The binder covers a mixed surface on an SMI1/KNR4 family (SUKH-1) protein from Enhydrobacter aerosaccus. Strands offer methionine, phenylalanine and arginine, a helix offers histidine and tyrosine, and the loops add acidic residues, glycines and hydrophobic side chains.

Target sequence: MLDRPEMWKEFDANPPADPAMISRVEDESGFKLPEDFVRFLLRMNGGRGMVGEAFLGLWRAEDLVQHNKAYSADEAAPGFFIFGSDGADEAFGFDMRSAAQPVVCLPFIGMDWESAIPIAPTFTEFLDVVSTSWPDVPARL

The starting design is a 66-residue minibinder with three helices: MLTEEEKIEKFKEKQIPIFDILVENGYYEPGEREEFLDDMLEPAFSPEGEEIIHAVIKLAAKLYAQ

Folding the sequences together gives this model.
Amino acid sequence: MLDRPEMWKEFDANPPADPAMISRVEDESGFKLPEDFVRFLLRMNGGRGMVGEAFLGLWRAEDLVQHNKAYSADEAAPGFFIFGSDGADEAFGFDMRSAAQPVVCLPFIGMDWESAIPIAPTFTEFLDVVSTSWPDVPARL
Amino acid sequence: MLTEEEKIEKFKEKQIPIFDILVENGYYEPGEREEFLDDMLEPAFSPEGEEIIHAVIKLAAKLYAQ
């Protein structure tokens, strides 16, 4: 996925994350971040724009903890750690309740684990799924 | 394969449920839909506009929960 420059043509990527910020996020959140997501942040620290066919907003490492707190994710859906969105109501994040840390989608509006839609087993596969699927991926359940 | 116009149109469609909550709570009139959708577009594609996107989504989520 990251080696497909045509898929990122319309994505405004941030400069790479500082490696020290990764440790800070893990300390403050209490979660270990998946290795492929860490590699992504060290290559580009999130961004916004089109990834293939879909809009994707991916958050900077230094914003992850504060945004999760601002949406009250730990209260609404304990174990859900948001890393981005479709720019609208769909929050994308890791299900940290599972050691596998799969990517799931929950709505920002009415956030609840009962509304969770499994997306992909890893962040890398999540990028493949959402970039090739119109916004109907969350609705396939 | 979507055209650029079609991708933008699909992004705007995702904003409508947020707009509806804002209308229900008196922040917009129903006739202001196209203005709202256009206003959400530019901020979504800029680093400077991300705080606007967060503020709008956060407001809608709070209004829904009350």

Every structure and every effect on binding described here comes from computation, not measurement. All mutations are in the binder, and each candidate is compared with the working design, the best so far.

Q: Ala44 rests on target Phe55, Ser46 grazes target Arg48, and His54 packs on target Trp59, His67 and Tyr71, hydrogen-bonding to the latter two. What happens with Ala44 to Leu, Ser46 to Asp and His54 to Leu?

A: Predicted binding is greatly reduced. Both leucines keep the old packing partners, though Leu54 cannot make the hydrogen bonds, and Asp46 finds no steady partner. The contacts do not single out a cause.

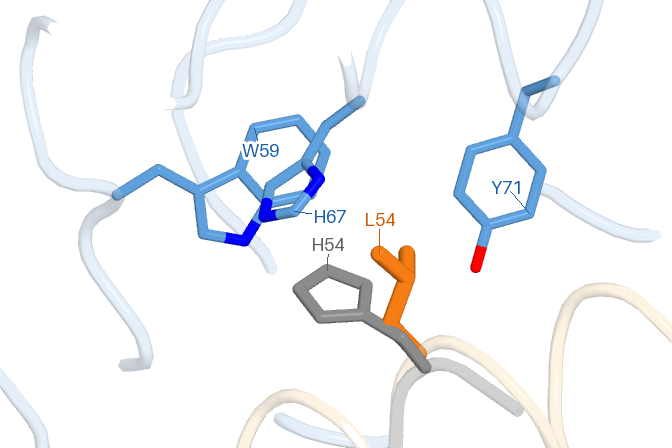
His54 to Leu beside target Trp59, His67 and Tyr71, with the old side chain gray, the new one orange and the target's residues blue. Here and below, any dashes link polar atoms that lie close in one sampled model; the discussion ignores those that don't recur across predictions.

Q: What about His54 to Ile, together with Phe11 to Tyr, where helix 1 lies against target Phe55 and Gly87?

A: Predicted binding is improved, and this becomes the working design. Tyr11 keeps both partners, Ile54 only brushes the three aromatic residues, and binder Pro17 gains contact with target Leu141. The histidine's hydrogen bonds appear dispensable, but neither mutation can take sole credit.

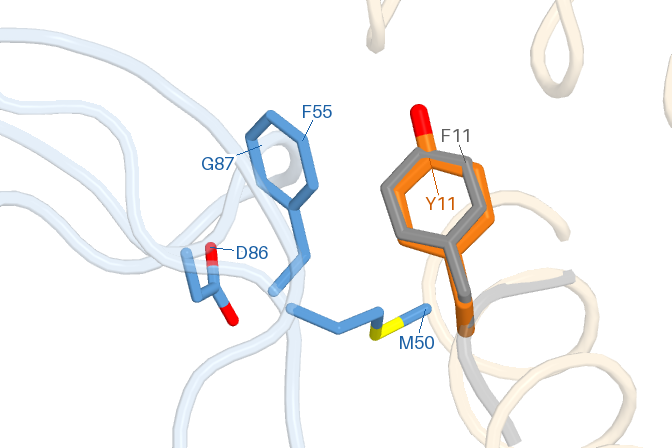
Phe11 to Tyr near target Met50, Phe55, Asp86 and Gly87.

Q: Met1 and Leu2 sit by target Glu53, while Ser46 grazes target Arg48 and Glu50 forms a salt bridge with it. How do Met1 to Asn, Leu2 to Tyr, Ser46 to Glu and Glu50 to Gln fare?

A: They leave predicted binding sharply reduced. Asn1 and Glu46 make only glancing contact, and Tyr2 reaches target Pro135. Neutral Gln50 still touches Arg48 without the salt bridge, but that loss cannot be separated from the other changes.

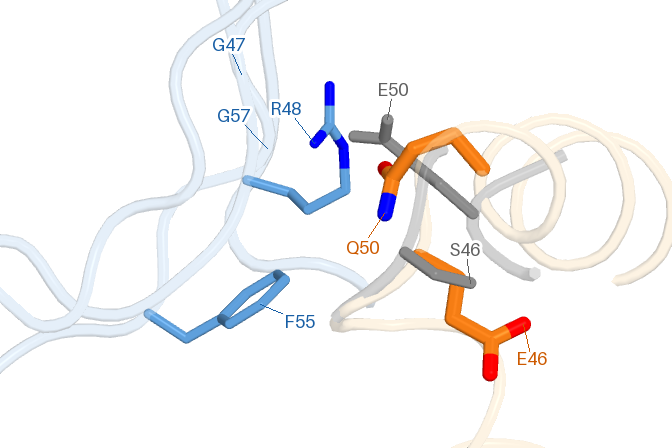
Glu50 to Gln and Ser46 to Glu near target Arg48 and Phe55.

Q: Met40, in helix 2, has no steady partner. Lys58, in helix 3, packs on target His67, Ala70 and Tyr71 and hydrogen-bonds to His67. What follows from Met40 to Arg and Lys58 to Leu?

A: Predicted binding is reduced. Arg40 just reaches target Gly87. Leu58 keeps Ala70 and Tyr71, adding a backbone hydrogen bond to the latter, but lets go of His67, which may be a cost in this setting.

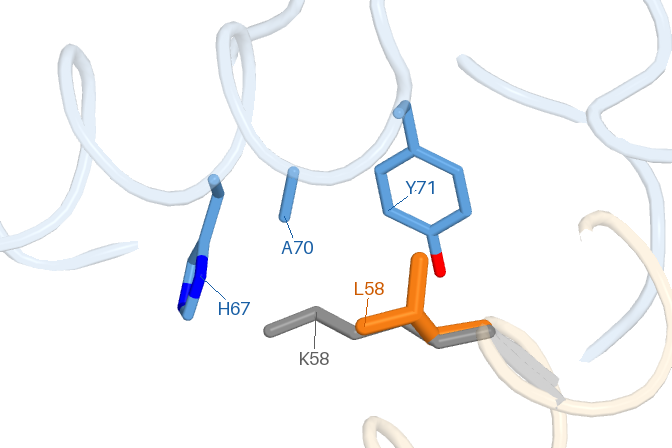
Lys58 to Leu beside target His67, Ala70 and Tyr71.

Q: Tyr11 lies on target Phe55 and Gly87, Pro47 on target Arg48, and Ile57 on target Tyr71, Ala88 and Phe108. Suppose we make Tyr11 to Phe, Pro47 to Glu and Ile57 to Thr?

A: The result is much reduced predicted binding. Phe11 keeps its partners, Glu47 adds a salt bridge to target Arg60, and the smaller Thr57 loses Ala88. Binder Pro17 and Ile21 also lose contacts. A new salt bridge evidently does not guarantee a gain.

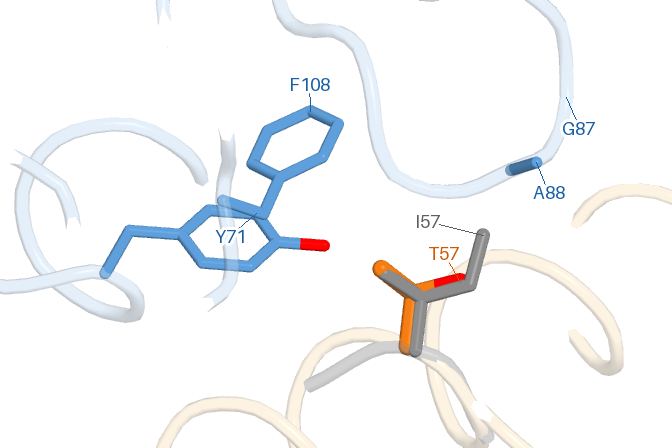
Ile57 to Thr among target Tyr71, Gly87, Ala88 and Phe108.

Q: Glu50 pairs with target Arg48, and Ala61 nestles against target Tyr71 and Ile109. What do Glu50 to Tyr and Ala61 to Gly do?

A: Predicted binding is greatly reduced, and the binder can no longer be placed reliably. A bulky ring may fit poorly at position 50, or glycine may loosen helix 3, but there are no trustworthy contacts to check.

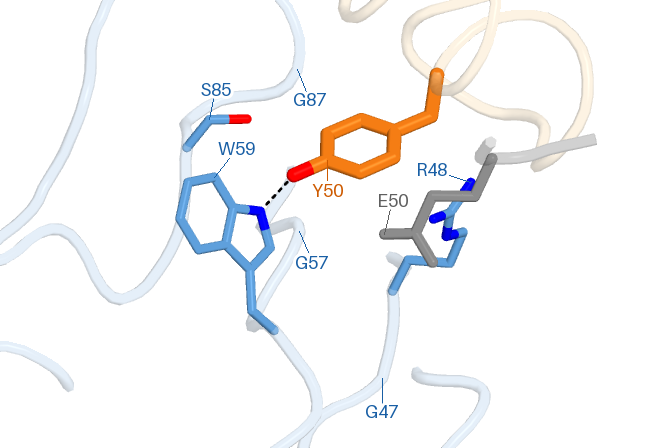
Glu50 to Tyr near target Arg48, Trp59 and Gly87.

Q: Leu2 and Lys7 touch target Glu53, and Lys7 hydrogen-bonds to the backbone of target Gly52. Lys14 forms a salt bridge with target Asp86, while Glu51 sits near the like charge of target Asp63. What comes of Leu2 to Met, Lys7 to Gln, Lys14 to Thr and Glu51 to Lys?

A: Again predicted binding is heavily reduced, with the complex left uncertain. Removing two positive charges that face acidic loops plausibly outweighs any relief near Asp63.

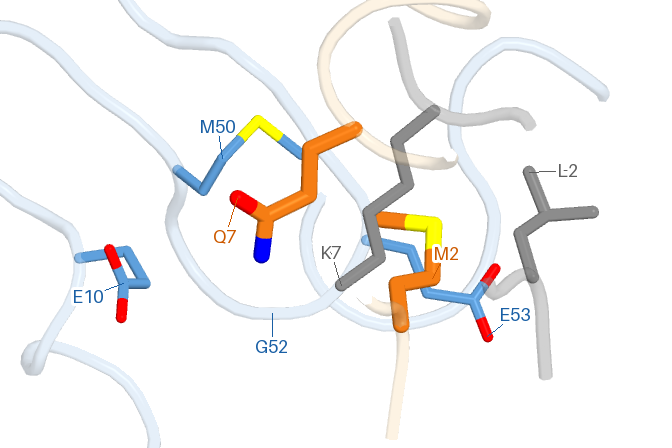
Lys7 to Gln and Leu2 to Met near target Met50, Gly52 and Glu53.

Q: Phe45 spreads over target Gly49, Met50 and Phe55, and Lys58 lies along target His67, Ala70 and Tyr71. How does the design take Phe45 to Ile and Lys58 to Ala?

A: With this pair, predicted binding is reduced. Ile45 leaves its patch and only skims target Asp12 and Arg48, while Ala58 retains just Tyr71. Thinner packing at both sites is a likely explanation.

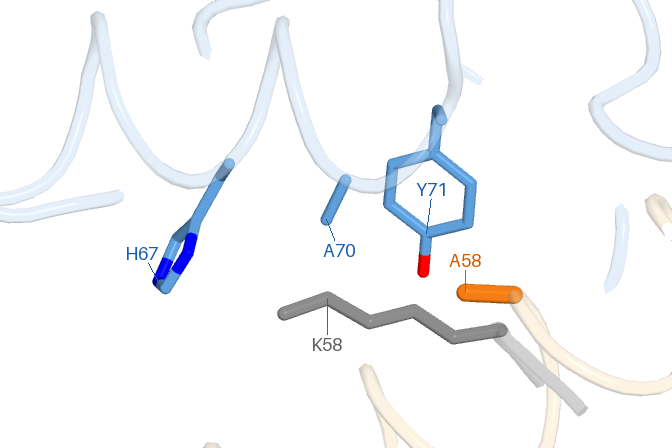
Lys58 to Ala beside target His67, Ala70 and Tyr71.

Q: Tyr11 covers target Phe55 and Gly87, and Ile54 brushes target Trp59, His67 and Tyr71. What about Tyr11 to Ile and Ile54 to Val?

A: Predicted binding ends up far reduced. Val54 packs on His67 and Tyr71, while Ile11 keeps Phe55 but loses Gly87. A flat ring may span that pair better than a branched chain, although the valine could share the blame.

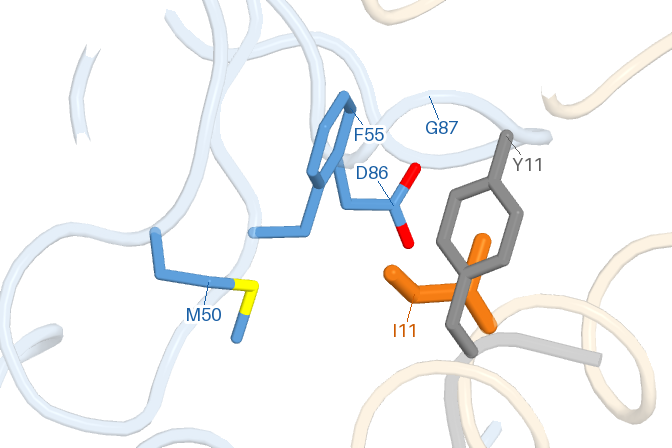
Tyr11 to Ile near target Met50, Phe55, Asp86 and Gly87.

Q: Leu2 touches target Glu53, and Phe45 the patch around target Phe55. Ile57 meets target Tyr71, Ala88 and Phe108, and Ala61 meets target Tyr71 and Ile109. What happens with Leu2 to His, Phe45 to Tyr, Ile57 to Trp and Ala61 to Trp?

A: Predicted binding is severely reduced, and no dependable arrangement emerges. Two tryptophans a helical turn apart may well overcrowd a face that already lies close to the target.

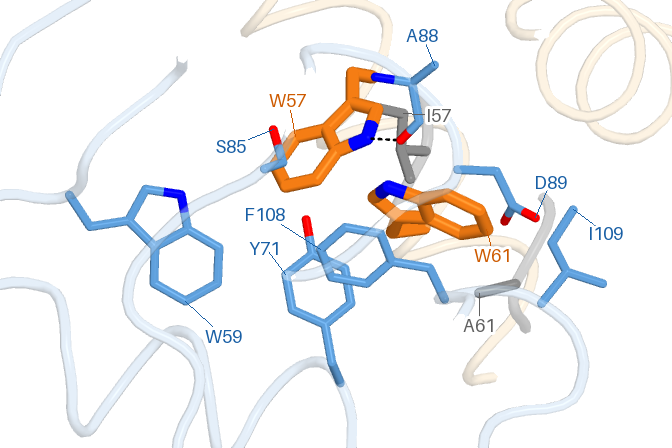
Ile57 to Trp and Ala61 to Trp near target Tyr71, Ala88, Phe108 and Ile109.

Q: Tyr11 still rests on target Phe55 and Gly87, Met40 has no steady partner, and Ile57 meets target Tyr71, Ala88 and Phe108. What if we combine Tyr11 to Phe, Met40 to Arg and Ile57 to Thr?

A: This time predicted binding is improved, and all three are carried forward. Phe11 holds the same partners, Arg40 lightly touches target Gly87 and Ala88, and Thr57 packs on Phe108. The earlier candidate with Phe11 and Thr57 had Met40 and Glu47, so the difference lies in gaining the arginine, keeping Pro47, or both.

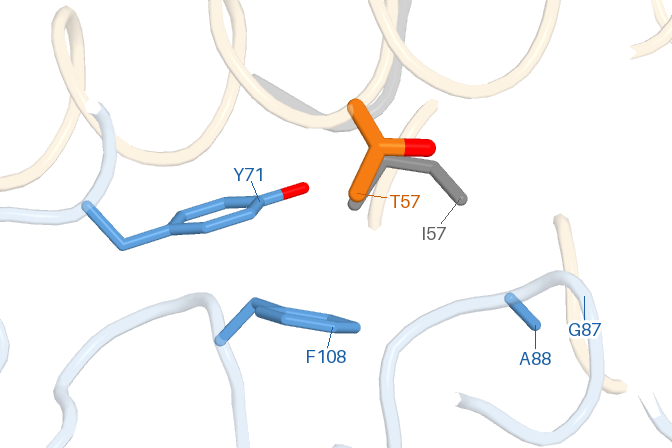
Ile57 to Thr among target Tyr71, Gly87, Ala88 and Phe108.

Q: Gln15 hydrogen-bonds to the backbone of target Gly87 and packs on target Ala88, while Pro47 rests on target Arg48. Where do Gln15 to Asn and Pro47 to Glu lead?

A: They lead to strongly reduced predicted binding. Glu47 again bridges to target Arg60. Asn15 keeps Ala88 but loses the hydrogen bond, probably because it is one carbon shorter.

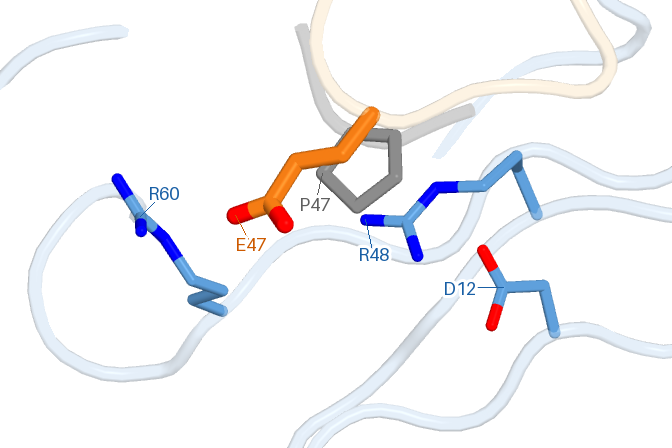
Pro47 to Glu near target Asp12, Arg48 and Arg60.

Q: And if Pro47 to Glu, beside target Arg48, is paired with Lys58 to Leu, at the lysine bonded to target His67?

A: Predicted binding is essentially unchanged, and the working design stays. Glu47 reaches target Arg60, and Leu58 sits on target Ala70 and Tyr71. Since Glu47 is tolerated here, suspicion for the previous loss shifts toward Asn15.

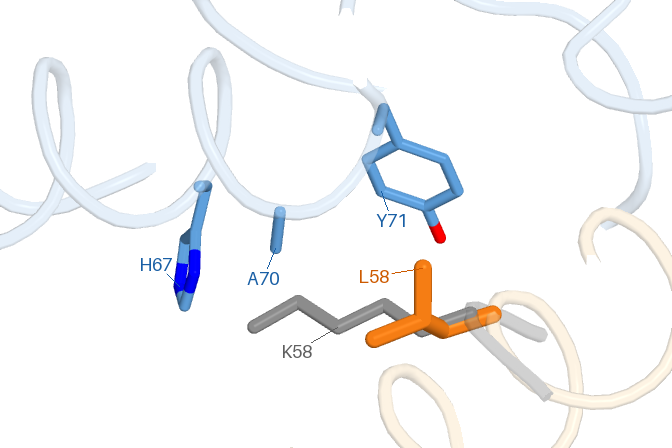
Lys58 to Leu beside target His67, Ala70 and Tyr71.

Q: Arg40 lightly touches target Gly87 and Ala88, and Lys58 still bonds to target His67. What do Arg40 to Met and Lys58 to Leu give?

A: Here predicted binding is reduced. Met40 has no steady contact, and Leu58 packs on target Ala70 and Tyr71 without His67. Arginine may be useful near the target's acidic loop, though it is not changed alone.

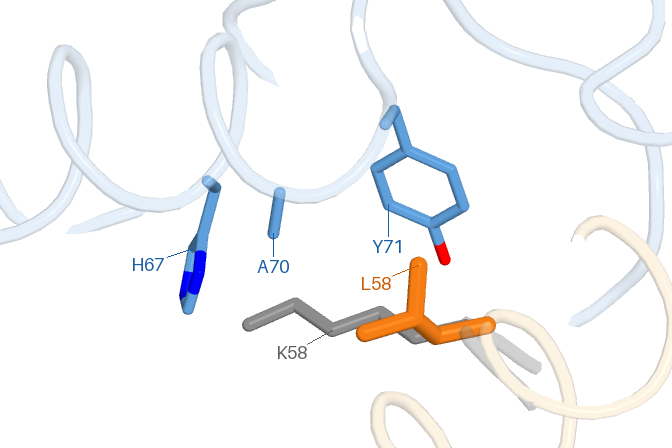
Lys58 to Leu next to target His67, Ala70 and Tyr71.

Q: Leu41 and Pro43 make no steady target contact, Phe45 covers target Gly49, Met50 and Phe55, and Lys58 lies along target His67, Ala70 and Tyr71. How about Leu41 to Phe, Pro43 to Asn, Phe45 to Leu and Lys58 to Leu?

A: Predicted binding is improved, and all four enter the working design. Phe41 and Asn43 stay off the target, Leu45 keeps only Phe55, and Leu58 keeps Ala70 and Tyr71. Binder Ile54 settles onto target Trp59 and His67, while binder Glu50 loses its salt bridge to target Arg48. The contacts do not clearly explain the gain; replacing a proline in helix 2 may help the binder sit differently.

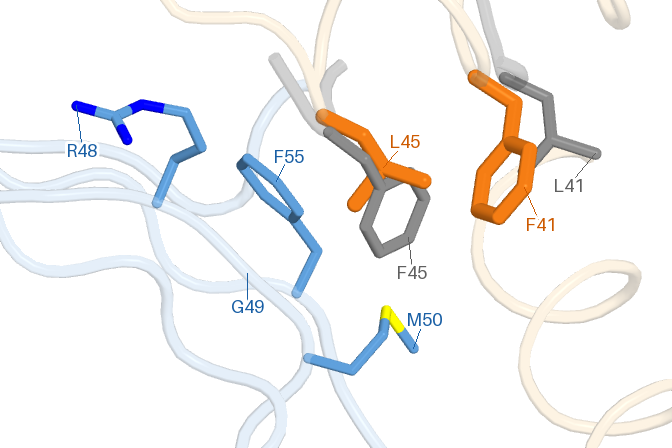
Phe45 to Leu and Leu41 to Phe near target Arg48, Gly49, Met50 and Phe55.

Q: Lys10 grazes target Glu53, Ala44 touches target Phe55, and Ile54 packs on target Trp59, His67 and Tyr71. What follows from Lys10 to Tyr, Ala44 to Tyr and Ile54 to Tyr?

A: Together they leave predicted binding reduced. Tyr10 finds target Pro135, Tyr44 extends to target Leu56, Gly57 and Gly87, and Tyr54 hydrogen-bonds to His67 but loses Trp59. Binder Leu2 and Leu45 lose their contacts, suggesting that the added bulk displaces existing packing.

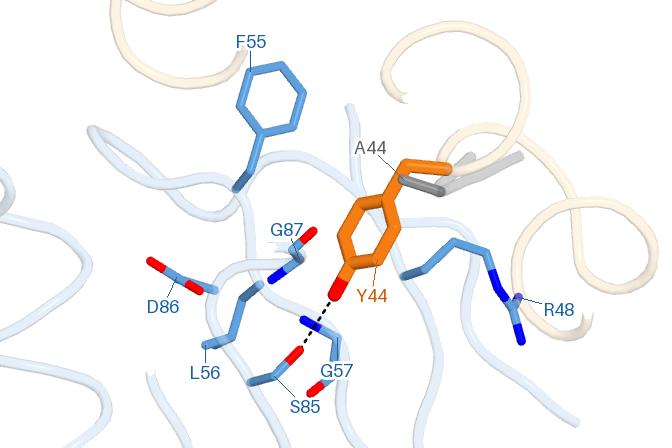
Ala44 to Tyr near target Phe55, Leu56, Gly57 and Gly87.

Q: Ile18 packs on target Ala88 and Pro47 on target Arg48. Ala60 skims target Ile109, and Tyr64 covers target Ile109 and Gly110. What happens with Ile18 to Tyr, Pro47 to Phe, Ala60 to Phe and Tyr64 to Met?

A: Predicted binding is drastically reduced, and the binder's position becomes uncertain. Crowding by three new rings, or loss of the ring at position 64, could be responsible.

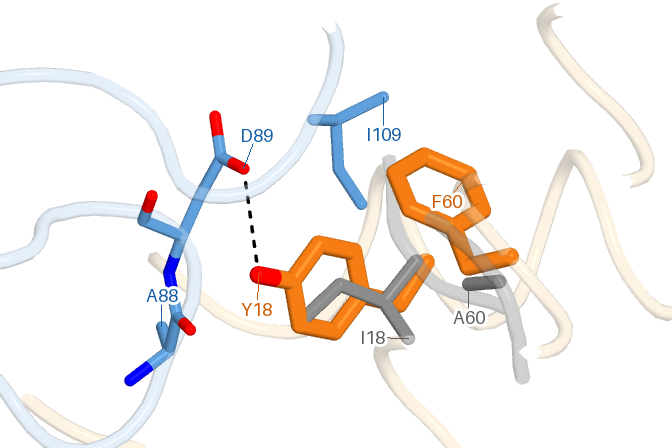
Ile18 to Tyr and Ala60 to Phe near target Ala88, Asp89 and Ile109.

The best design overall carries Met40 to Arg, Leu41 to Phe, Pro43 to Asn, Phe45 to Leu, His54 to Ile, Ile57 to Thr and Lys58 to Leu, with position 11 back at Phe. Its modelled interface is confident, and its predicted binding is greatly improved over the start.

Final sequence: MLTEEEKIEKFKEKQIPIFDILVENGYYEPGEREEFLDDRFENALSPEGEEIIIAVTLLAAKLYAQ

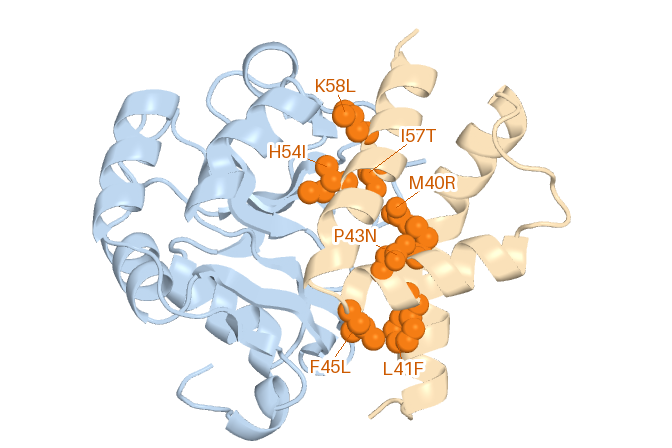
The whole final complex, with the target pale blue, the binder pale orange and the side chains that differ from the start as orange spheres.

What, then, does this target want? Because mutations came in groups, the lessons are tentative. On helix 1, the predictions favor an aromatic ring at position 11 over target Phe55 and Gly87, lysines at 7 and 14 facing target Glu53 and Asp86, and a glutamine at 15 long enough to reach the Gly87 backbone. On helix 2, they favor arginine at 40, which bonds to that same backbone in the final model, with Ala44 and Leu45 against target Phe55.

On helix 3, they favor compact packing: Ile54 against target Trp59, His67 and Tyr71, Thr57 against target Tyr71 and Phe108, and Ala61 and Tyr64 around target Ile109. Leu58 fits over target Ala70 and Tyr71, though it accompanies a gain only alongside the changes at 41, 43 and 45. The predictions argue against adding several bulky rings at once, stripping the helix 1 lysines, shortening Gln15, or counting on an extra salt bridge to improve the fit.